User: What is the target? Here are the starting sequences.

Target: MTTNTMQELSENFDYWSVSNPIGAKSGVDVIKAWIERTCSNSDNTLASYVKEIKRFLIFCDSKNIRFDHISANDINEYLGILFSPNQDWLKPKDGEPTAKTQILLKGLKRESVKYSQMVLNSFYSYIKEAGVIRSNPVALSTIIKVDTSYNITGKSLSFDAWDFLSSWLKHESLKSNNHHNRSKAVRDRWLMHLLYYTGARRSSISKINMACFSVEQKANRRVWVLNFLMKGNREHTVLLTEQLLNELKFYRTSIGLTELPSENEEHIPVVPAVKLKPNSILKATKPISDRGINYVIEESLKKAALECEDYFIAKELGNATPHTFRHTCATHWLNMGIDVVATQKHLGHKNLNTTMVYIRETDEHRLKEIDKLTKLLSERE

Binder: MIDFLSLKELILWLLSFFSYPAPSKGKDPDDPSFNKVLIFVLSVMESLIKARKKRRDDDDDDDDDD

Here is the predicted structure of the unmutated complex.
């Protein structure tokens, strides 16, 4: 019984030089066979599997370990990097990556680390059956427990998806070396943050200029506001958060203006159309159109999704539409506990029913309101 | 011809250029070129996937003027 088994366990056994169940002579052959077996007719599955395996192989290369010599401890180290990347794995704040490992903007959410583990398990289970390895190191790796109640709804972006998109827009605005690409990236960052913080309709954005910003006395403090005008009459006024004011300052300095708007800027659109032209510095710049705004939203979502290493965030961004994005502000404010009336006033919603549709999308909001009531009732006792 | 292939078929066709011949160093567990070849191949596959989904000329990106 054991004699043939001991001969099969010889230290000189070389899988790549003997006949094997998949006819593999190289690592490429193994990956090809796995793709043929597992990636049926879904282009999205193929794309995600390629992304996941490429990232893992970059890890293997960084450790100088072949994928067929990876241990369960190596898998745990890799998954730990995905949860909490160090500077070797983080993209630089500005400039271009200097190492292949610098591919992450931030740590991945738990559900997406579980997805990454499941893709690796598919690969290692296959190559175990193919005889490339004796045991599946992923099957011996850390058990990741995932809360099955999560919120891929398509109606608005999650906080995590918005945080990634915002970080991606900022990264793109700081890395470009081409003047046209940098101008576009800075404009796109500004437009997307403006839409997020104001909840404004596209047609309103197309009509405003930098003179629509002003400082107003509200209660006992001075605040920056943005006035959305209709035929010269005030239609709606938005109070600027510090975050939006900082994005305005960044945008203006990036295009050679003072940090804050001044009087006599009626000829400067809040969001310009960007064109590839020589002598592109014009005294008056065309405002972006409604169709242009849709294109920026669609392009930003698609590009961010393609560059996102977090599977569920990438899926969320890839499924989002301009409609989805524009509803995100209200949902986020309400989920953060901002008063419904204050939210409606900020967004210009005419009635509570429009705002209330966003609320019913999260049990966390309901529990938060019950906690408030519990606290208030306790205080009255 | 290329337009006739599904994305999967195109990827598998591309991979066929890298799967031959067998490496003579296949039994060296510390061969650093093993990982680098695979990463290069997967990078090419990723580029092809991105190009196939949607192509946009970023240099001629035209904001809607109408």
């Amino acid at each position: 019984m054991t004699t043939n088994t001991m001969q099969e366990l010889s230290e000189n056994f070389d899988y790549w030089s003997v006949s094997n169940p998949i006819g593999a002579k190289s690592g490429v052959d193994v990956i090809k066979a796995w793709i043929e077996r597992t990636c049926s007719n879904s282009d999205n599955t193929l794309a995600s599997y390629v992304k996941e395996i490429k990232r893992f192989l970059i890890f293997c290369d960084s450790k100088n370990i072949r994928f067929d010599h990876i241990s369960a401890n190596d898998i745990n180290e890799y998954l730990g990097i995905l949860f909490s990347p160090n500077q070797d794995w983080l993209k630089p704040k500005d400039g271009e990556p200097t190492a292949k490992t610098q591919i992450l903007l931030k740590g991945l959410k738990r559900e997406s680390v579980k997805y990454s583990q499941m893709v690796l398990n598919s690969f290692y289970s296959y190559i175990k059956e193919a005889g490339v390895i004796r045991s599946n190191p992923v099957a011996l790796s850390t058990i990741i427990k995932v809360d099955t109640s999560y919120n891929i709804t398509g109606k608005s972006l999650s906080f995590d998806a918005w945080d990634f998109l915002s970080s991606w827009l900022k990264h793109e605005s700081l890395k470009s070396n081409n003047h046209h690409n940098r101008s576009k990236a800075v404009r796109d960052r500004w437009l997307m943050h403006l839409l997020y913080y104001t909840g404004a309709r596209r047609s309103s954005i197309s009509k405003i200029n930098m003179a629509c910003f002003s400082v107003e006395q509200k209660a006992n403090r001075r605040v920056w506001v943005l006035n959305f005008l209709m035929k010269g009459n005030r239609e709606h006024t938005v109070l600027l958060t510090e975050q939006l004011l900082n994005e305005l300052k960044f945008y203006r300095t990036s295009i050679g203006l003072t940090e804050l708007p001044s009087e006599n800027e009626e000829h400067i659109p809040v969001v310009p159309a960007v064109k590839l032209k020589p002598n592109s510095i014009l005294k008056a710049t065309k405002p972006i159109s409604d169709r242009g705004i849709n294109y920026v939203i669609e392009e930003s979502l698609k590009k961010a999704a393609l560059e996102c290493e977090d599977y569920f965030i990438a899926k969320e961004l890839g499924n989002a539409t301009p409609h989805t994005f524009r509803h995100t502000c209200a949902t986020h404010w309400l989920n953060m506990g901002i008063d419904v009336v204050a939210t409606q006033k900020h967004l210009g919603h005419k009635n509570l029913n429009t705002t209330m549709v966003y609320i019913r999308e999260t049990d966390e909001h309901r529990l938060k309101e019950i906690d408030k009531l519990t606290k208030l009732l306790s205080e009255r006792e | 011809m290329i337009d006739f292939l599904s994305l999967k078929e195109l990827i598998l066709w591309l991979l066929s250029f890298f799967s031959y011949p067998a490496p003579s160093k296949g039994k060296d567990p510390d061969d650093p070129s093993f990982n680098k070849v695979l990463i290069f191949v997967l990078s090419v596959m990723e580029s092809l996937i991105k190009a196939r989904k949607k192509r946009r000329d970023d240099d001629d990106d035209d904001d809607d003027d109408d």

Reply: It is a tyrosine-type recombinase/integrase from Pseudomonadota, or possibly one domain of it. The structures and binding changes here are computed predictions, not lab measurements.

User: Where does the binder sit?

Reply: This 66-residue minibinder covers a mostly helical site. Its first helix meets target K32, I35, E36 and L46. Its second lies along nonpolar target residues, including V50, I53, L57 and F67, and forms salt bridges with target K54 and D61. It is our first template, the running best against which each variant is compared.

User: Would K27→I/R56→E/D58→E be a gain or a loss for binding?

Reply: A predicted loss. Binder K27, in the connecting loop, and R56 and D58, in the second helix, have no stable target contacts. The variant cannot be placed reliably, so contacts don't explain the result.

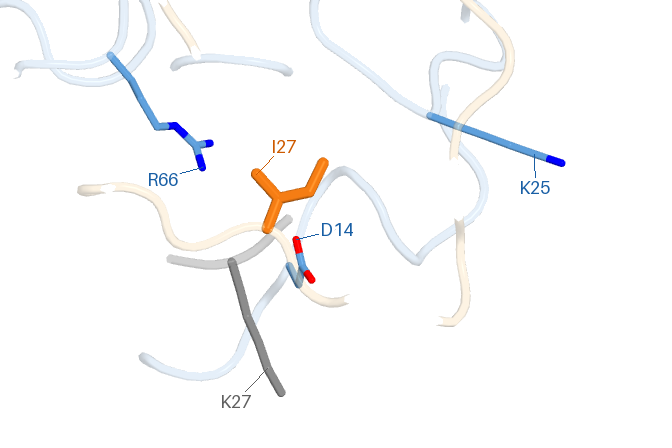
K27→I overlaid on the template's pose, with the old side chain gray, the new one orange, and target D14, K25 and R66 blue. These views use one predicted model apiece and draw its polar contacts as dashes; only those that persist from model to model count as bonds in the text.

User: Any binding benefit from K27→R/N35→Q/L42→N?

Reply: None. It's a large predicted liability. In the template, N35 hydrogen-bonds to the backbone of target I65, and L42 nestles against target I53, K54 and L57. Polar asparagine may suit that greasy patch poorly, but the variant's pose is uncertain and no edit is isolated.

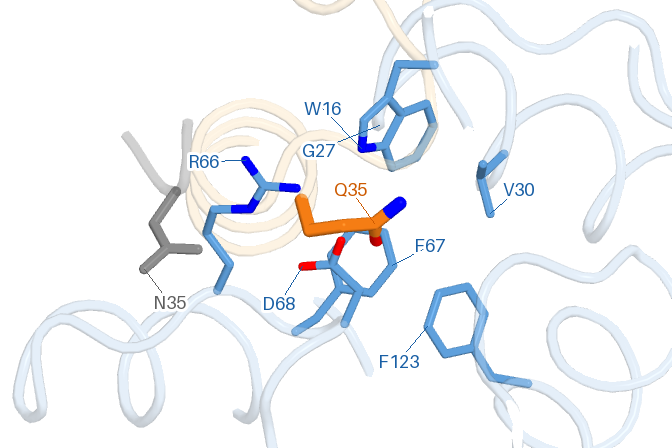
N35→Q overlaid on the template's pose, with target W16, R66, F67 and D68.

User: Tag the L12→Y/P23→A/L42→M variant: better, worse or tie.

Reply: A predicted tie, so the template stays. The binder shifts: Y12 loses leucine's contacts with target K32, I35 and E36, and A23 loses proline's faint ones. Binder M42, still nonpolar, keeps target K54 and trades I53 and L57 for I31.

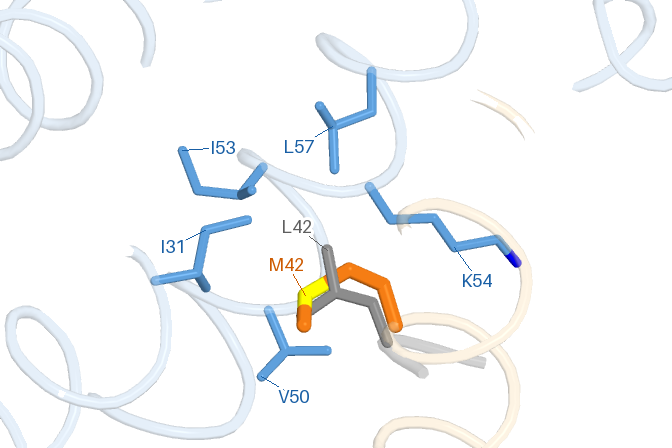
L42→M with target I31, I53, K54 and L57.

User: Is L7→K/D28→W/D58→E a gain or a loss?

Reply: A loss, as modelled. The template's L7 rests against target D43 and L46, while its D28 only grazes target R66. Losing leucine's packing could matter, though there is no dependable new pose to check.

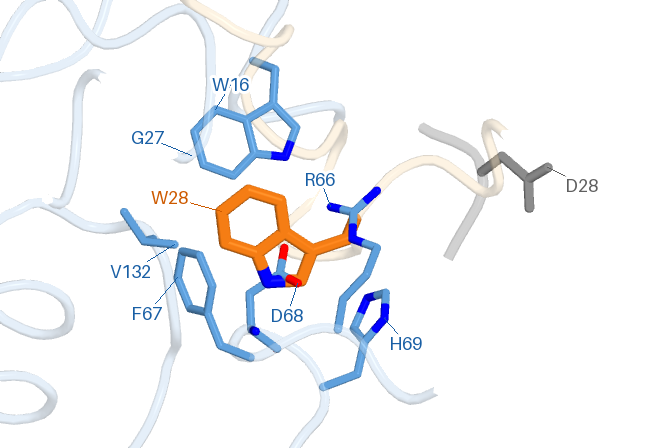
D28→W overlaid on the template's pose, with target W16, R66, D68 and H69.

User: Does binding benefit from K8→R/P29→Q/I39→M?

Reply: No, it is expected to suffer. Binder K8 hydrogen-bonds to the backbone of target E36, binder P29 brushes target H69, and binder I39 fits against target L57, I58 and D61. Arginine keeps the charge and methionine stays nonpolar, so shape may matter, but the new contacts are unresolved.

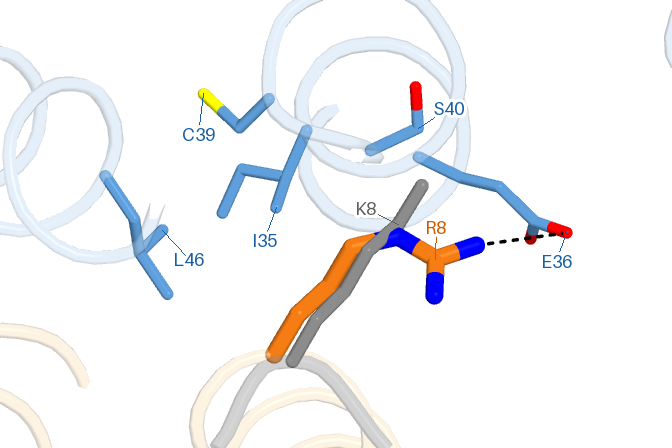
K8→R with target E36, C39 and S40.

User: Better, worse or tie for K8→E/D58→N/D64→N?

Reply: Worse, by prediction. Of these binder positions, only 8 has steady contacts, with target E36 and C39. A glutamate there might repel target E36, but the pose is uncertain, and the arginine variant also loses without reversing the charge.

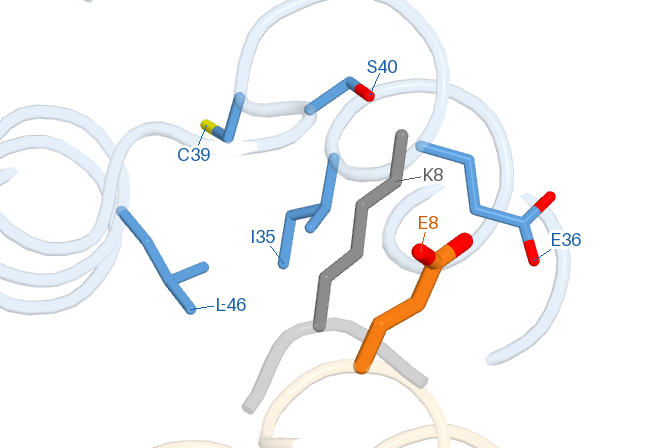
K8→E with target E36, C39 and S40.

User: Would L12→I/F34→M/N35→D be a gain or a loss?

Reply: A computed loss. Binder F34 lies among target W16, G27, R66 and F67, and binder N35 touches target C60 and D61. Removing the ring, or putting an acid beside target D61, could be costly. Without a trustworthy new pose, both remain guesses.

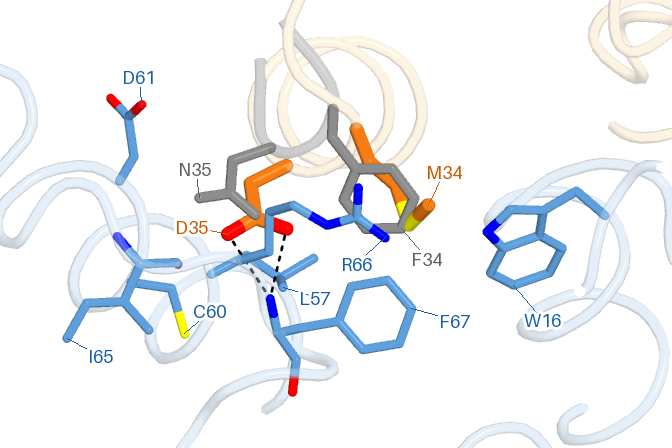
N35→D/F34→M with target W16, D61, R66 and F67.

User: Any binding benefit from D30→F/N35→Q/K53→M?

Reply: Yes, a large predicted benefit, and this becomes the template. Binder D30 only skims target N64. In a shifted pose, F30 settles against target G27, F67, D68 and V132, with a backbone hydrogen bond to target R66. The ring plausibly buries nonpolar surface that aspartate cannot.

Binder Q35 leaves target C60 and D61 but hydrogen-bonds to the backbone of target F67 as well as I65. Binder M53 turns lysine's glancing contacts into packing against target K302, K303 and L306, and binder D28 gains a salt bridge with target R66. No single edit earns the credit, and N35→Q also appears in an earlier losing variant.

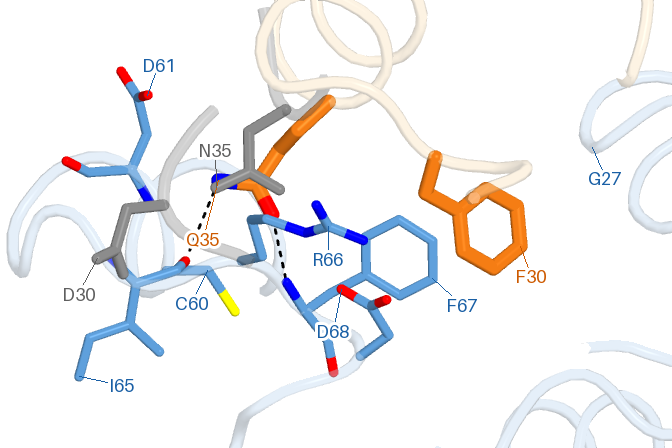
N35→Q/D30→F with target G27, I65, R66, F67 and D68.

User: How would you tag L7→P/L12→K/V41→T: better, worse or tie?

Reply: Better in the prediction, so these edits join the template. Binder P7 meets target N41 in place of leucine's D43 and L46. Binder K12 gives up packing against target K32 and E36, merely brushing the latter, and position 41 still has no steady contact. As the pose shifts, binder I11 gains target C39 and S40, and binder L15 takes over target I35. The benefit may come from this reseating of the first helix.

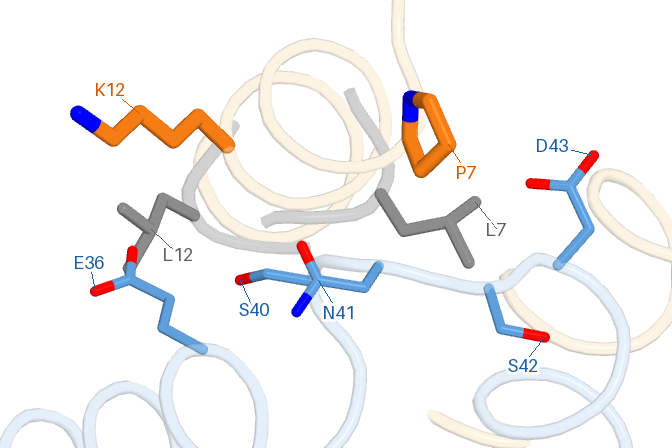
L7→P/L12→K, old binder overlaid on the new pose, with target E36, N41 and D43.

User: Gain or loss from L15→F/F18→M/S19→G?

Reply: A predicted loss. Binder F18 spans target V28, I31 and K32, whereas M18 reaches only V28. Binder F15 keeps target K32 and I35 and swaps E36 for I31, while position 19 has no stable contact either way. Thinner packing at 18 is a plausible cause, though not isolated.

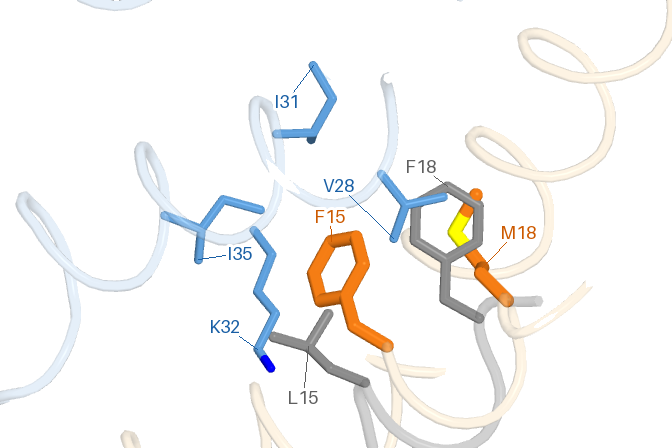
L15→F/F18→M, old binder overlaid on the new pose, with target V28, I31, K32 and I35.

User: Any benefit from I11→M/L15→Y/G26→R?

Reply: None. Modelled binding is far worse. The template's I11 contacts target E36, C39, S40 and L46, and its L15 contacts target K32, I35 and E36. Neither replacement holds a contact, nor does R26. The binder shifts, and its F18 loses target I31 and K32. Longer or bulkier side chains may not fit this face of the helix.

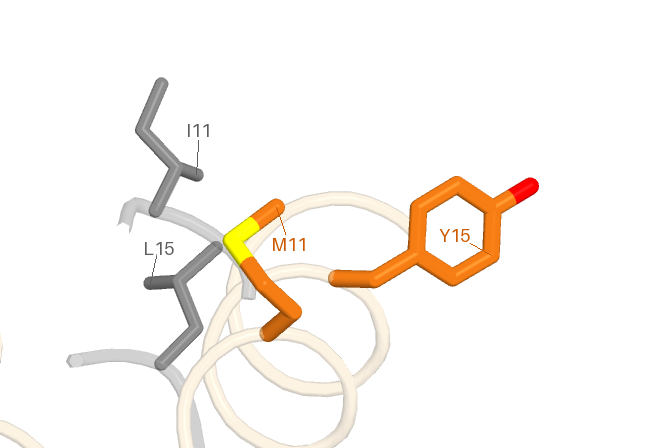
I11→M/L15→Y, old binder overlaid on the new pose, with no target residue near enough to draw.

User: Tag P7→M/F18→Y/Y20→W as better, worse or tie.

Reply: Worse, by a wide predicted margin. Binder position 7 moves from target N41 to D43, and binder W20 leans more fully on target V28. But Y18 loses all of phenylalanine's contacts, and the shifted binder's I11 leaves target C39 and S40. The added hydroxyl may be unwelcome on a largely nonpolar patch, or removing proline may unseat the helix.

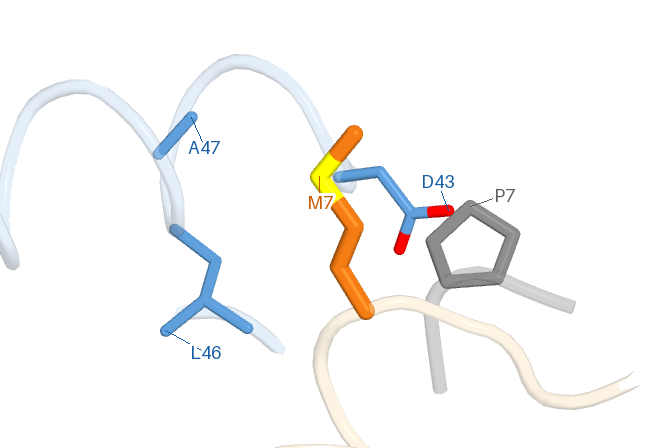
P7→M, old binder overlaid on the new pose, with target D43, L46 and A47.

User: Would P7→D/P29→G/D63→E be a gain or a loss?

Reply: A large predicted loss. Binder D7 gives up target N41 and sits near target D43, where like charges probably repel. Binder G29 loses proline's packing against target Y15 and W16, only grazing G27, and may loosen the loop. Binder position 63 has no steady contact before or after.

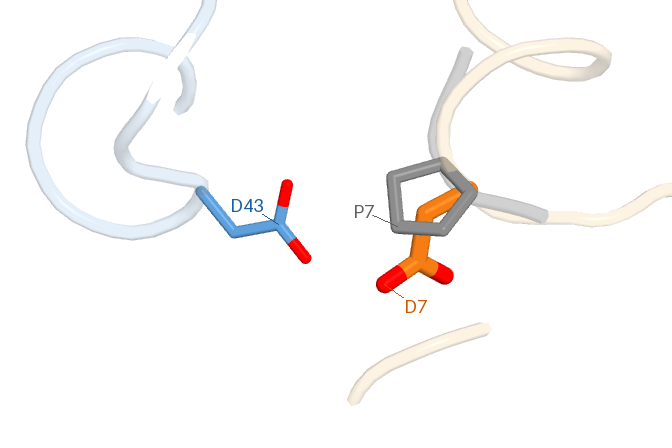
P7→D, old binder overlaid on the new pose, with target D43.

User: Which design is best overall?

Reply: The one carrying L7→P/L12→K/D30→F/N35→Q/V41→T/K53→M. It is predicted to bind far better than the start, with a confidently modelled interface.

Sequence: MIDFLSPKELIKWLLSFFSYPAPSKGKDPFDPSFQKVLIFTLSVMESLIKARMKRRDDDDDDDDDD

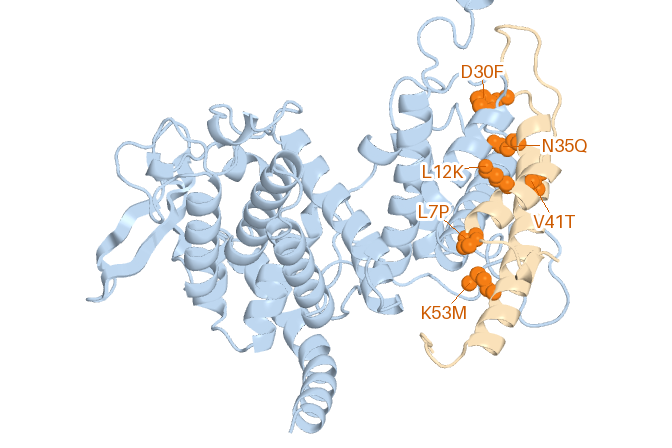
The final complex, target pale blue and binder pale orange, with side chains changed from the start as orange spheres.

User: What does this target want from a binder?

Reply: The predictions favor nonpolar binder residues I11, L15 and F18 along the target stretch from V28 to S40, with binder P7 beside target N41. In the loop, they favor rings: binder P29 against target Y15 and W16, and binder F30 against target F67 and V132.

On the second helix, they favor aromatic F34 and nonpolar L38, I39, L42, M45 and I49. Polar contacts flank that face: binder Q35 bonds to target backbone, and binder K36, E46 and R52 pair with target D61, K54 and D43, respectively.

They argue against acids at binder positions 7 and 8, larger side chains at 11 and 15, replacing F18, glycine at 29 and a polar residue at 42. Each caution is an inference from edits made in groups.